# Side-chain replacements in a minibinder against a Neisseria DUF4878 protein

The target was a DUF4878 domain-containing protein from Neisseria.

Target sequence: MRILSKSLSTLAVMMLVACSGHSPEDTAKDFTQKSYEGDAEAVIAMIHFPDQEKNKPGVEDMLNGKVKAAVSQQKAYADEYGGIDEISADPAVISGENNDAAQVEVHIRFKQGETKDDNVRLIKTDDGWKVRL

Starting minibinder sequence: DEEEYKEMKEKLDKYIEIAKNNEDDEEKIKEFYKNIGDLLVEYAKKGYKEIVAAIWRIAGQAFPKSFQGFLKSDDFFFNQ

The predicted pose of the binder on its target:
């Protein structure tokens, strides 16, 4: 019981750290759903922009415009097929020296029956998993 | 639509020319990036998918090399 209790305490601490952010699978599904819903603000918040690029004057405004344009087109595509019915994700493929890169295959079914598969690349940051374009 | 592409290209060429002539002017470069973002949104809202792709391609050729490298990676938003 003492050794098991110590192990449970260690697992609880690790579980608390893991619960402080979304899994890469959850992030990928949320990103995909918000993209096809046309929610540019939510999508922008999920994208990792390298600090070197963010510090260049005006780059953030251009990247925001690019995301807004892209999700507008994604929403138009989804609306053509009645909107999203179901999203699922395969288990993430983790890579990188620090296990900080992921690829997630996301499967989308639209209400009119069309299906689509998207591959989402992610990187783990201090703020959790973010989409890497 | 040939007319819409021509209108887009006239704006874009002007933005690029100003930016190239003012590469060391931080405020002009900020204006360039903002104008590209706004142009993308304008034509995306009109449904001109091919024109949106052309804006990004042409503007990407005008960007600093390091920025183009970041945004030239497999961009799933514009490959559909």
């Amino acid at each position: 019981m003492r050794i098991l209790s110590k192990s449970l305490s260690t697992l609880a601490v690790m579980m608390l750290v893991a619960c402080s952010g979304h899994s890469p699978e959850d992030t990928a599904k949320d990103f995909t759903q918000k993209s096809y819903e046309g929610d540019a603000e939510a999508v922008i918040a999920m994208i990792h922009f390298p600090d070197q690029e963010k510090n260049k004057p005006g780059v953030e405004d251009m990247l925001n415009g690019k995301v807004k344009a892209a999700v507008s087109q994604q929403k138009a595509y989804a609306d053509e097929y009645g909107g999203i019915d179901e999203i699922s994700a395969d288990p993430a493929v983790i890579s990188g020296e620090n296990n900080d890169a992921a690829q997630v295959e996301v499967h989308i079914r639209f209400k009119q029956g069309e299906t689509k598969d998207d591959n989402v690349r992610l990187i783990k940051t201090d703020d959790g998993w973010k989409v890497r374009l | 639509d040939e007319e819409e592409y021509k209108e887009m290209k006239e704006k874009l060429d002007k933005y690029i020319e100003i930016a190239k002539n003012n590469e060391d002017d931080e405020e002009k470069i900020k204006e360039f990036y903002k104008n590209i973002g706004d142009l993308l949104v304008e034509y995306a809202k009109k449904g001109y998918k091919e024109i949106v792709a052309a804006i990004w391609r042409i503007a990407g050729q005008a960007f600093p090399k390091s920025f183009q490298g970041f945004l030239k990676s497999d961009d799933f938003f514009f490959n559909q």

All structures and binding outcomes came from computational predictions of the interface, not from measurements.

## 1. I29→V and Y33→L

With I29→V and Y33→L in helix 2, the candidate was a much poorer predicted binder than the starting design, which remained the reference. No reliable complex was obtained. Binder I29 had only grazed target P57, whereas Y33 had covered target G58, V59 and M62. Leucine may have covered that patch less well, although neither replacement was tested alone.

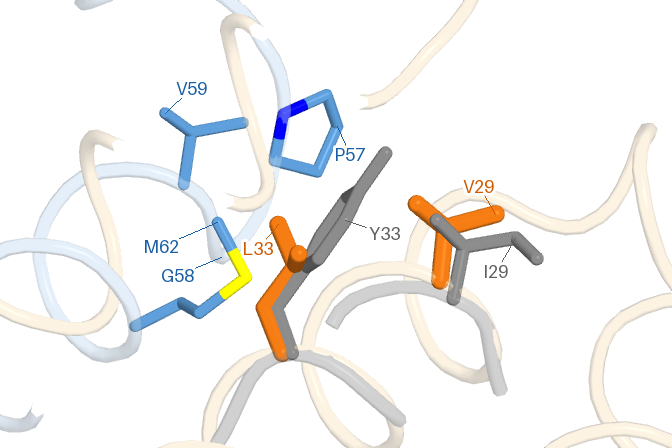
Y33→L and I29→V superimposed on the reference pose, with old side chains gray, new ones orange and target P57, G58, V59 and M62 blue. Only one of the repeated predictions is pictured each time, with dashes for its possible hydrogen bonds; some don't hold up in repeat predictions, and the text doesn't count them.

## 2. K34→N and F67→K

The calculation strongly disfavored K34→N with F67→K and could not place the binder with confidence. In the reference, helix 2 residue K34 lay marginally against target D61, and loop residue F67 rested on target M62. A charge beside that nonpolar methionine was one plausible cost, and removing a lysine near the aspartate was another.

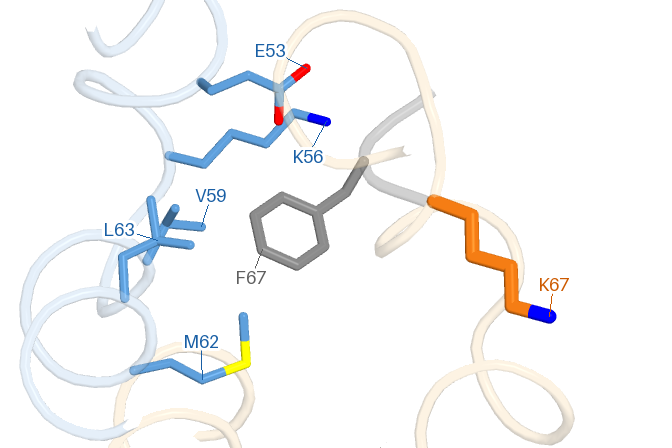
F67→K superimposed on the reference pose, with target V59, M62 and L63.

## 3. K30→L and F70→L

Combining K30→L with F70→L gave a poorer predicted binder. In helix 4, binder F70 had spanned target F49, P50, E53 and L63, but leucine reached only L63. In helix 2, L30 kept target P57 but not G58, and binder E26 lost P57. The broad aromatic ring probably suited its site better, though either replacement could have contributed.

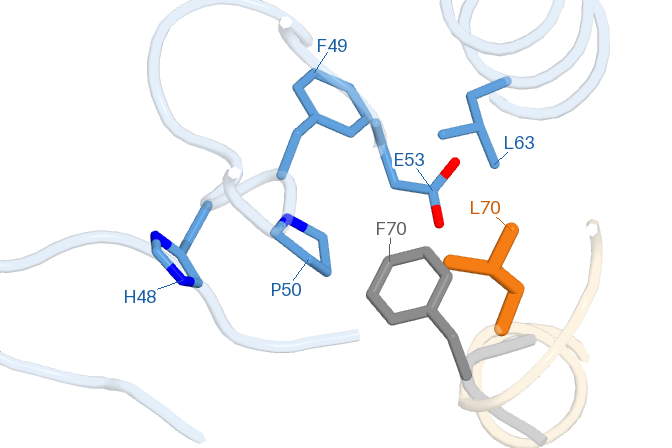
F70→L with target F49, P50, E53 and L63.

## 4. L40→F and F67→Y

The candidate carrying L40→F and F67→Y was strongly disfavored. Binder L40 had lain against target K66, and binder F67 against target M62. Both replacements added bulk facing the same target helix, so crowding was possible, but there was no dependable model in which to check it.

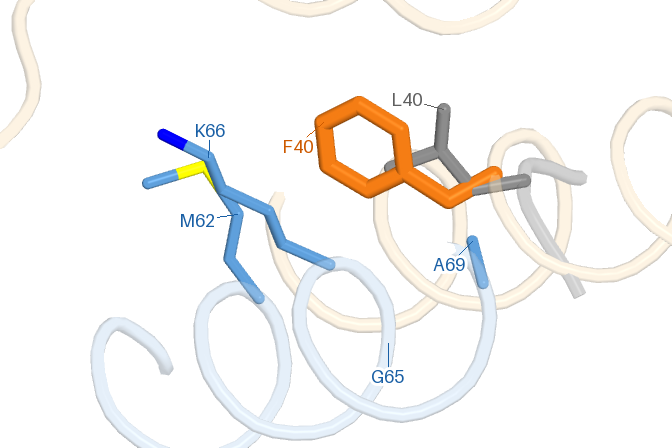
L40→F with target M62, G65, K66 and A69.

## 5. V52→A and F77→M

A poorer predicted binder resulted from V52→A with F77→M. Binder position 52, in helix 3, skimmed target Q73 both before and after. In the binder's tail, M77 kept target A70 but exchanged F31 for Q73 and Q74, while binder V41 and F76 gained target A69. Contacts were redistributed and did not clearly explain the decline.

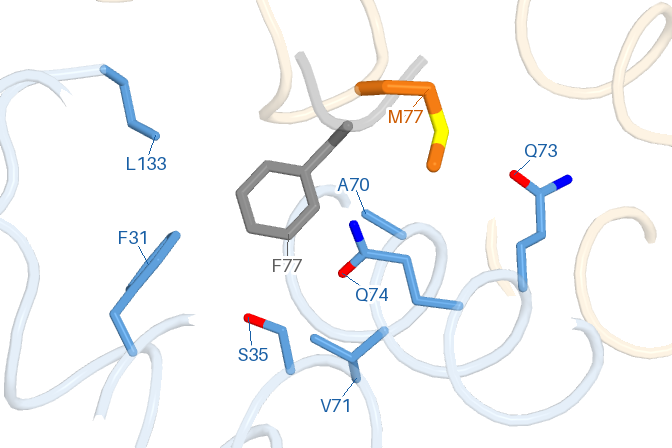
F77→M with target F31, A70, Q73 and Q74.

## 6. V52→Y and Q80→K

Together, V52→Y and Q80→K produced a much poorer predicted binder, whose placement was uncertain. Binder V52 had been in slight contact with target Q73, and the terminal Q80 had hydrogen-bonded to target Q74. Tyrosine may have been too large, or lysine a poor substitute in that bond.

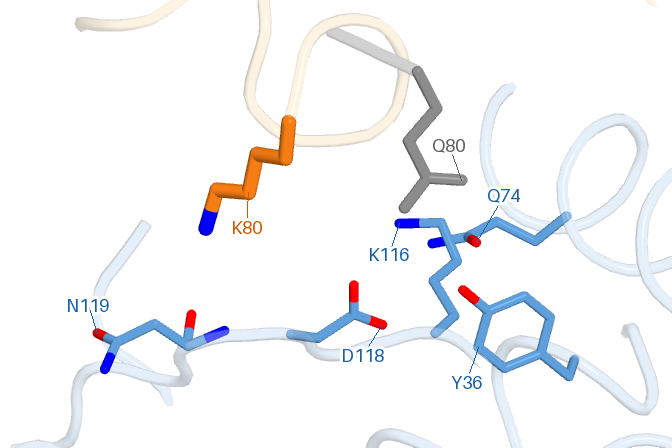
Q80→K superimposed on the reference pose, with target Y36, Q74, K116 and D118.

## 7. E26→H and F76→G

The pair E26→H and F76→G was heavily disfavored by the calculation. Binder H26 met target P57 as the glutamate had. In the binder's tail, F76 had leaned on target L133, whereas glycine made no persistent contact. Losing a hydrophobic ring and loosening the backbone seemed the likelier cause, although this was not isolated.

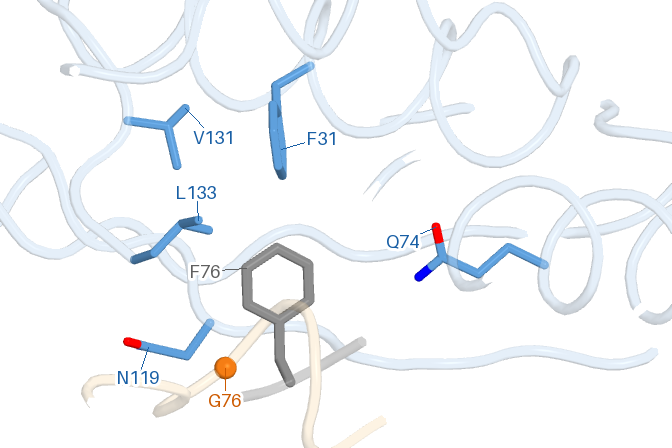
F76→G with target F31, V131 and L133.

## 8. Y33→R and G37→L

Introducing Y33→R and G37→L made a far poorer predicted binder, with no trustworthy docked arrangement. Binder G37 had sat just within reach of target M62 and G65, one helical turn from binder Y33. Glycine allows helices to approach closely, and a leucine there may have held them apart.

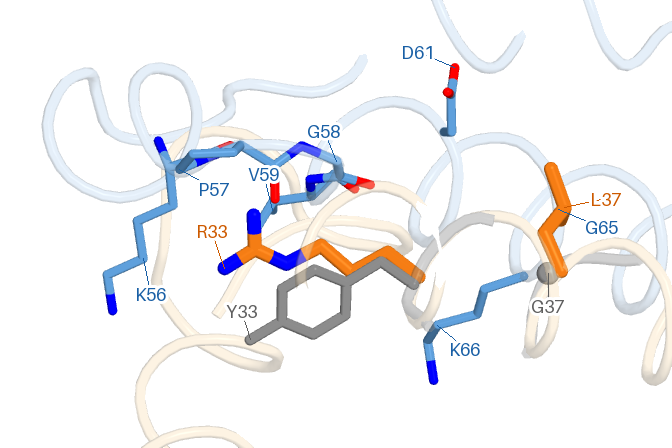
Y33→R and G37→L superimposed on the reference pose, with target G58, V59, D61 and G65.

## 9. F67→M and F77→A

With F67→M and F77→A, predicted binding was essentially unchanged, and the starting design stayed the reference. Neither new side chain held a lasting contact, although binder F67 had touched target M62 and F77 had touched target F31 and A70. New packing of binder L71 on target M62 and binder V41 on target A69 may have compensated. Neither ring appeared indispensable.

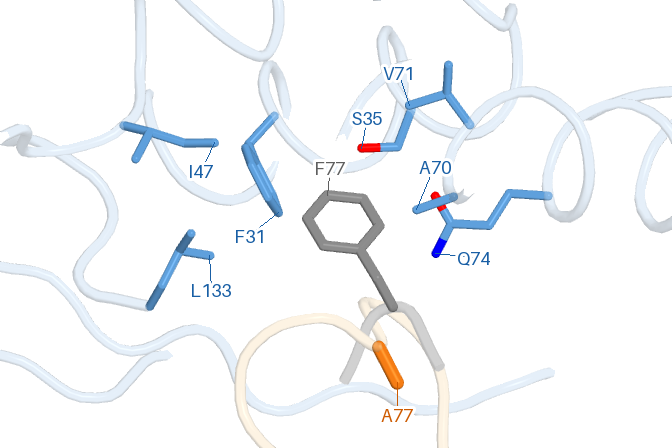
F77→A with target F31, A70 and L133.

## 10. Y48→G and Q68→P

The loop replacements Y48→G and Q68→P yielded a better predicted binder, which became the reference. Binder position 48 remained at the fringe of target Q73. Binder Q68 had lacked a stable partner, but proline settled against target V59 and M62. Binder V52, F70 and D75 also gained target Q73, V59 and L133, respectively. Proline plausibly added nonpolar surface and stiffened the approach to helix 4, though Y48→G may have shared the credit.

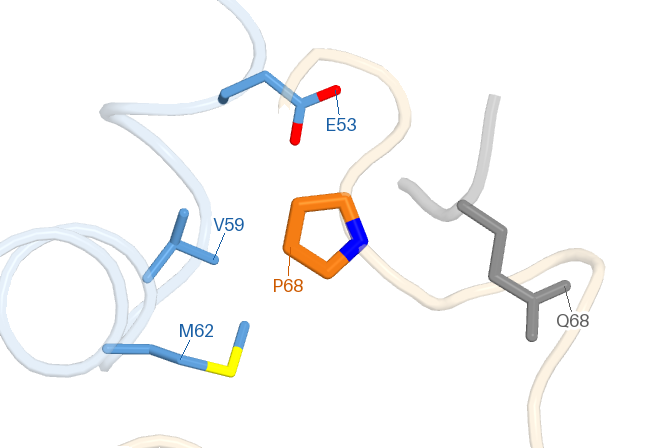
Q68→P with target E53, V59 and M62, the earlier binder superimposed on the new pose.

## 11. F67→L

The single replacement F67→L was favored by the calculation and carried forward. Leucine preserved the contact with target M62, which binder L71 now also reached. The salt bridge to target K66 passed from binder D75 to D74, and binder F78 gained target A70. Binder E26 and D75 lost their packing on target P57 and L133, respectively. The smaller aliphatic side chain may have let its neighbors fit better around the target helix.

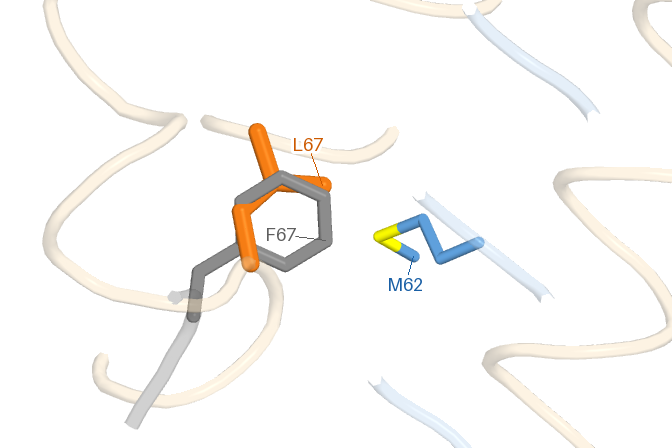
F67→L with target M62.

## 12. G69→P and F76→Y

Adding G69→P and F76→Y gave a better predicted binder, and both entered the reference. At the start of helix 4, proline packed against target E53, which glycine had scarcely reached. Binder F76 by now lay against target F31, D118 and V120; tyrosine retained these and added a hydrogen bond to D118. Binder K34 also gained target D61. A firmer helix start, the added hydroxyl, or both could have accounted for the gain.

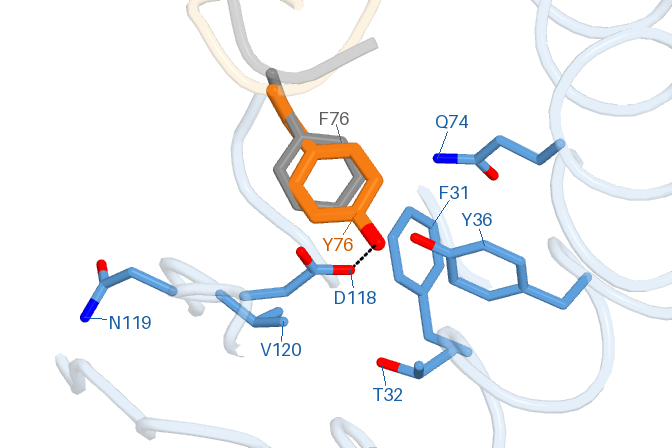
F76→Y with target F31, D118 and V120.

## 13. L40→M and D74→E

The calculation strongly disfavored L40→M with D74→E. Binder M40 still met target K66, but E74 lost both the salt bridge to K66 and the packing on target L133. Binder Y33, I36 and V41 lost contacts along the target helix, despite some gains elsewhere. Because glutamate kept the charge, the result suggested that side-chain length mattered at position 74, without excluding an effect of M40.

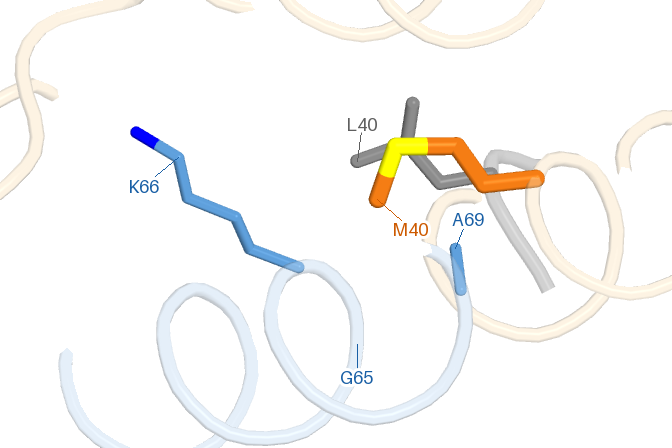
L40→M with target G65, K66 and A69.

## 14. I36→A and Y76→P

The candidate with I36→A and Y76→P was a much poorer predicted binder. Unlike isoleucine, binder A36 hardly reached target M62, and P76 gave up target F31, D118 and V120, including the hydrogen bond. Binder L67 and P68 also left target M62. Two hydrophobic patches were thus eroded together, which probably outweighed new contacts with target E53, P57 and V59.

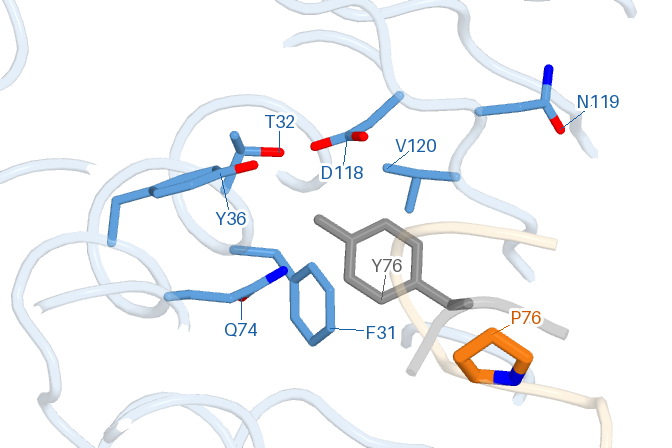
Y76→P with target F31, D118 and V120.

## 15. S66→E and L71→F

Pairing S66→E with L71→F was strongly disfavored. Binder loop position 66 traded a glancing contact with target M62 for one with target K56. In helix 4, L71 had bridged target M62 and L63, whereas phenylalanine retained only L63. The ring may have fitted less well, but these modest contact changes did not explain so large a decline.

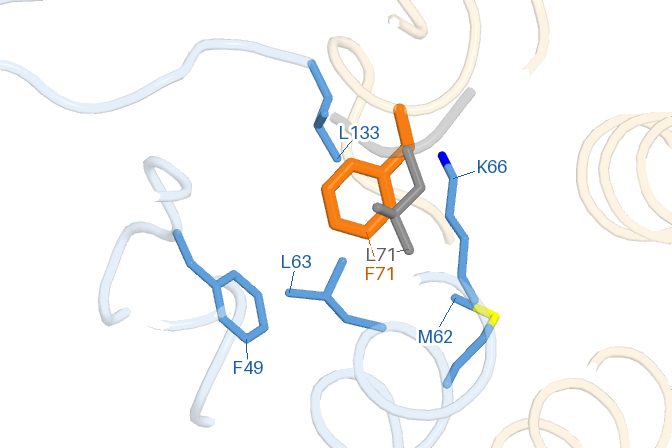
L71→F with target F49, M62, L63 and K66.

## 16. L67→V

On its own, L67→V gave a comparable predicted binder, and the reference kept leucine. The shorter valine only brushed target M62. Close packing from binder position 67 therefore seemed unnecessary, perhaps because several other binder residues surrounded that methionine.

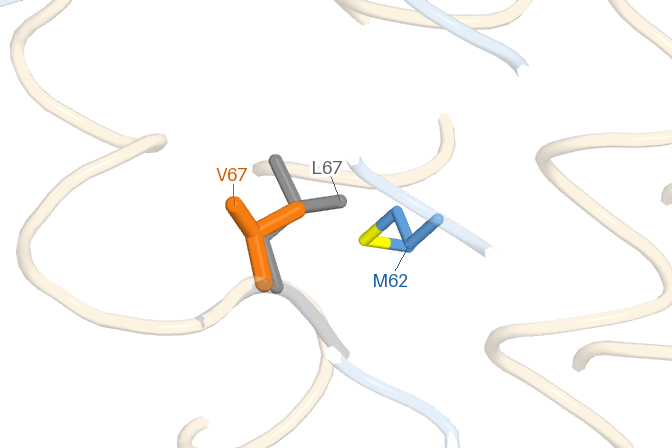
L67→V with target M62.

## 17. E26→M and Y33→R

The calculation was about neutral toward E26→M with Y33→R, and neither was retained. Binder M26 made fuller contact with target P57. Binder R33 covered target G58, V59 and M62 as tyrosine had and hydrogen-bonded to the P57 backbone, while binder P68 lost target M62. Arginine's long chain apparently could stand in for the ring. This pointed to G37→L as the liability in candidate 8, although the backgrounds differed.

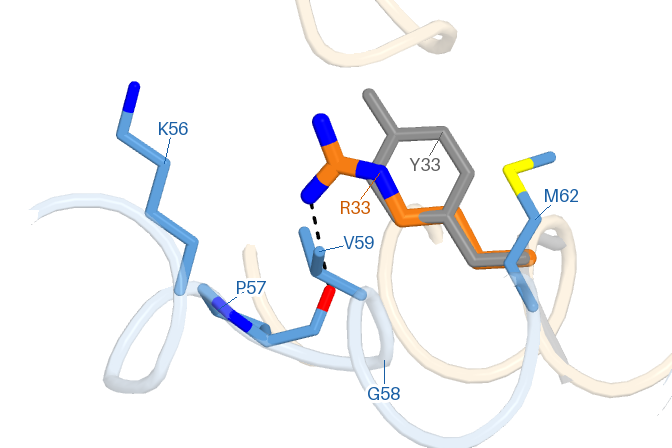
Y33→R with target P57, G58, V59 and M62.

## 18. W56→Q and L71→Q

With W56→Q and L71→Q, the candidate was a far poorer predicted binder. In helix 3, Q56 kept target K66 and hydrogen-bonded to it, but lost the tryptophan's contact with target M62. Binder Q71 left target M62 and L63, and binder F70 and F78 lost target P50 and A70, respectively. New hydrogen bonds seemingly could not repay the lost hydrophobic packing.

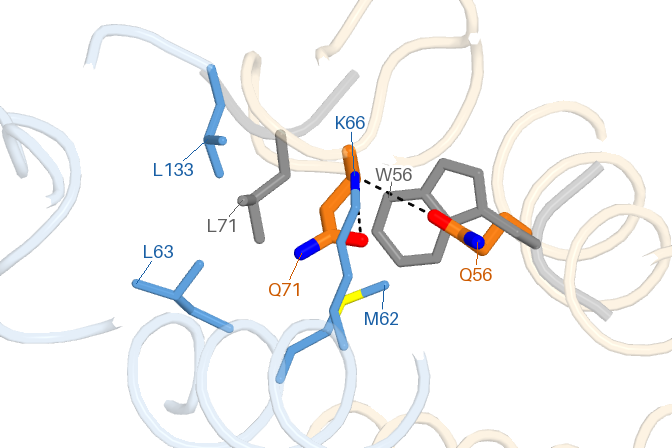
L71→Q and W56→Q with target M62, L63, K66 and L133.

## Final design and target preferences

Candidate 12 was the best overall and a far better predicted binder than the starting design. It carried Y48→G, F67→L, Q68→P, G69→P and F76→Y.

Final sequence: DEEEYKEMKEKLDKYIEIAKNNEDDEEKIKEFYKNIGDLLVEYAKKGGKEIVAAIWRIAGQAFPKSLPPFLKSDDYFFNQ

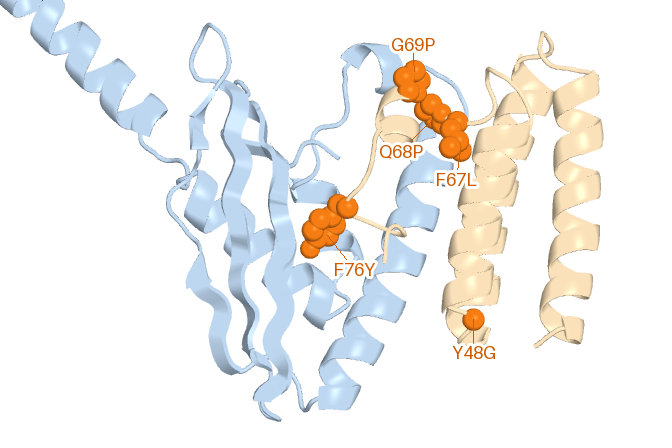
The final complex, with the target pale blue, the binder pale orange and side chains differing from the start as orange spheres.

The predictions favored hydrophobic cover over the target helix bearing V59, M62, L63 and K66, supplied by binder Y33, I36, L40, W56, L67, P68 and L71. Only binder position 67 was varied alone: leucine was preferred to phenylalanine, and valine did about as well as leucine. All other preferences were inferred from paired replacements.

Around this core, the favored designs placed binder P69 against target E53, an aromatic F70 against target F49 and P50, and a short acidic D74 against target K66. Binder Y76 offered a ring to target F31 and V120 and a hydrogen bond to target D118. Binder F77 and F78 covered target K66 and A70, although position 77 had tolerated alanine in one pairing. Binder position 33 accepted tyrosine or, in one setting, arginine.

The calculation disfavored candidates that put glutamine at binder positions 56 and 71, added bulk at 37, 40, 52 or 71, shortened 36, lengthened 74, or removed the ring at 70 or 76.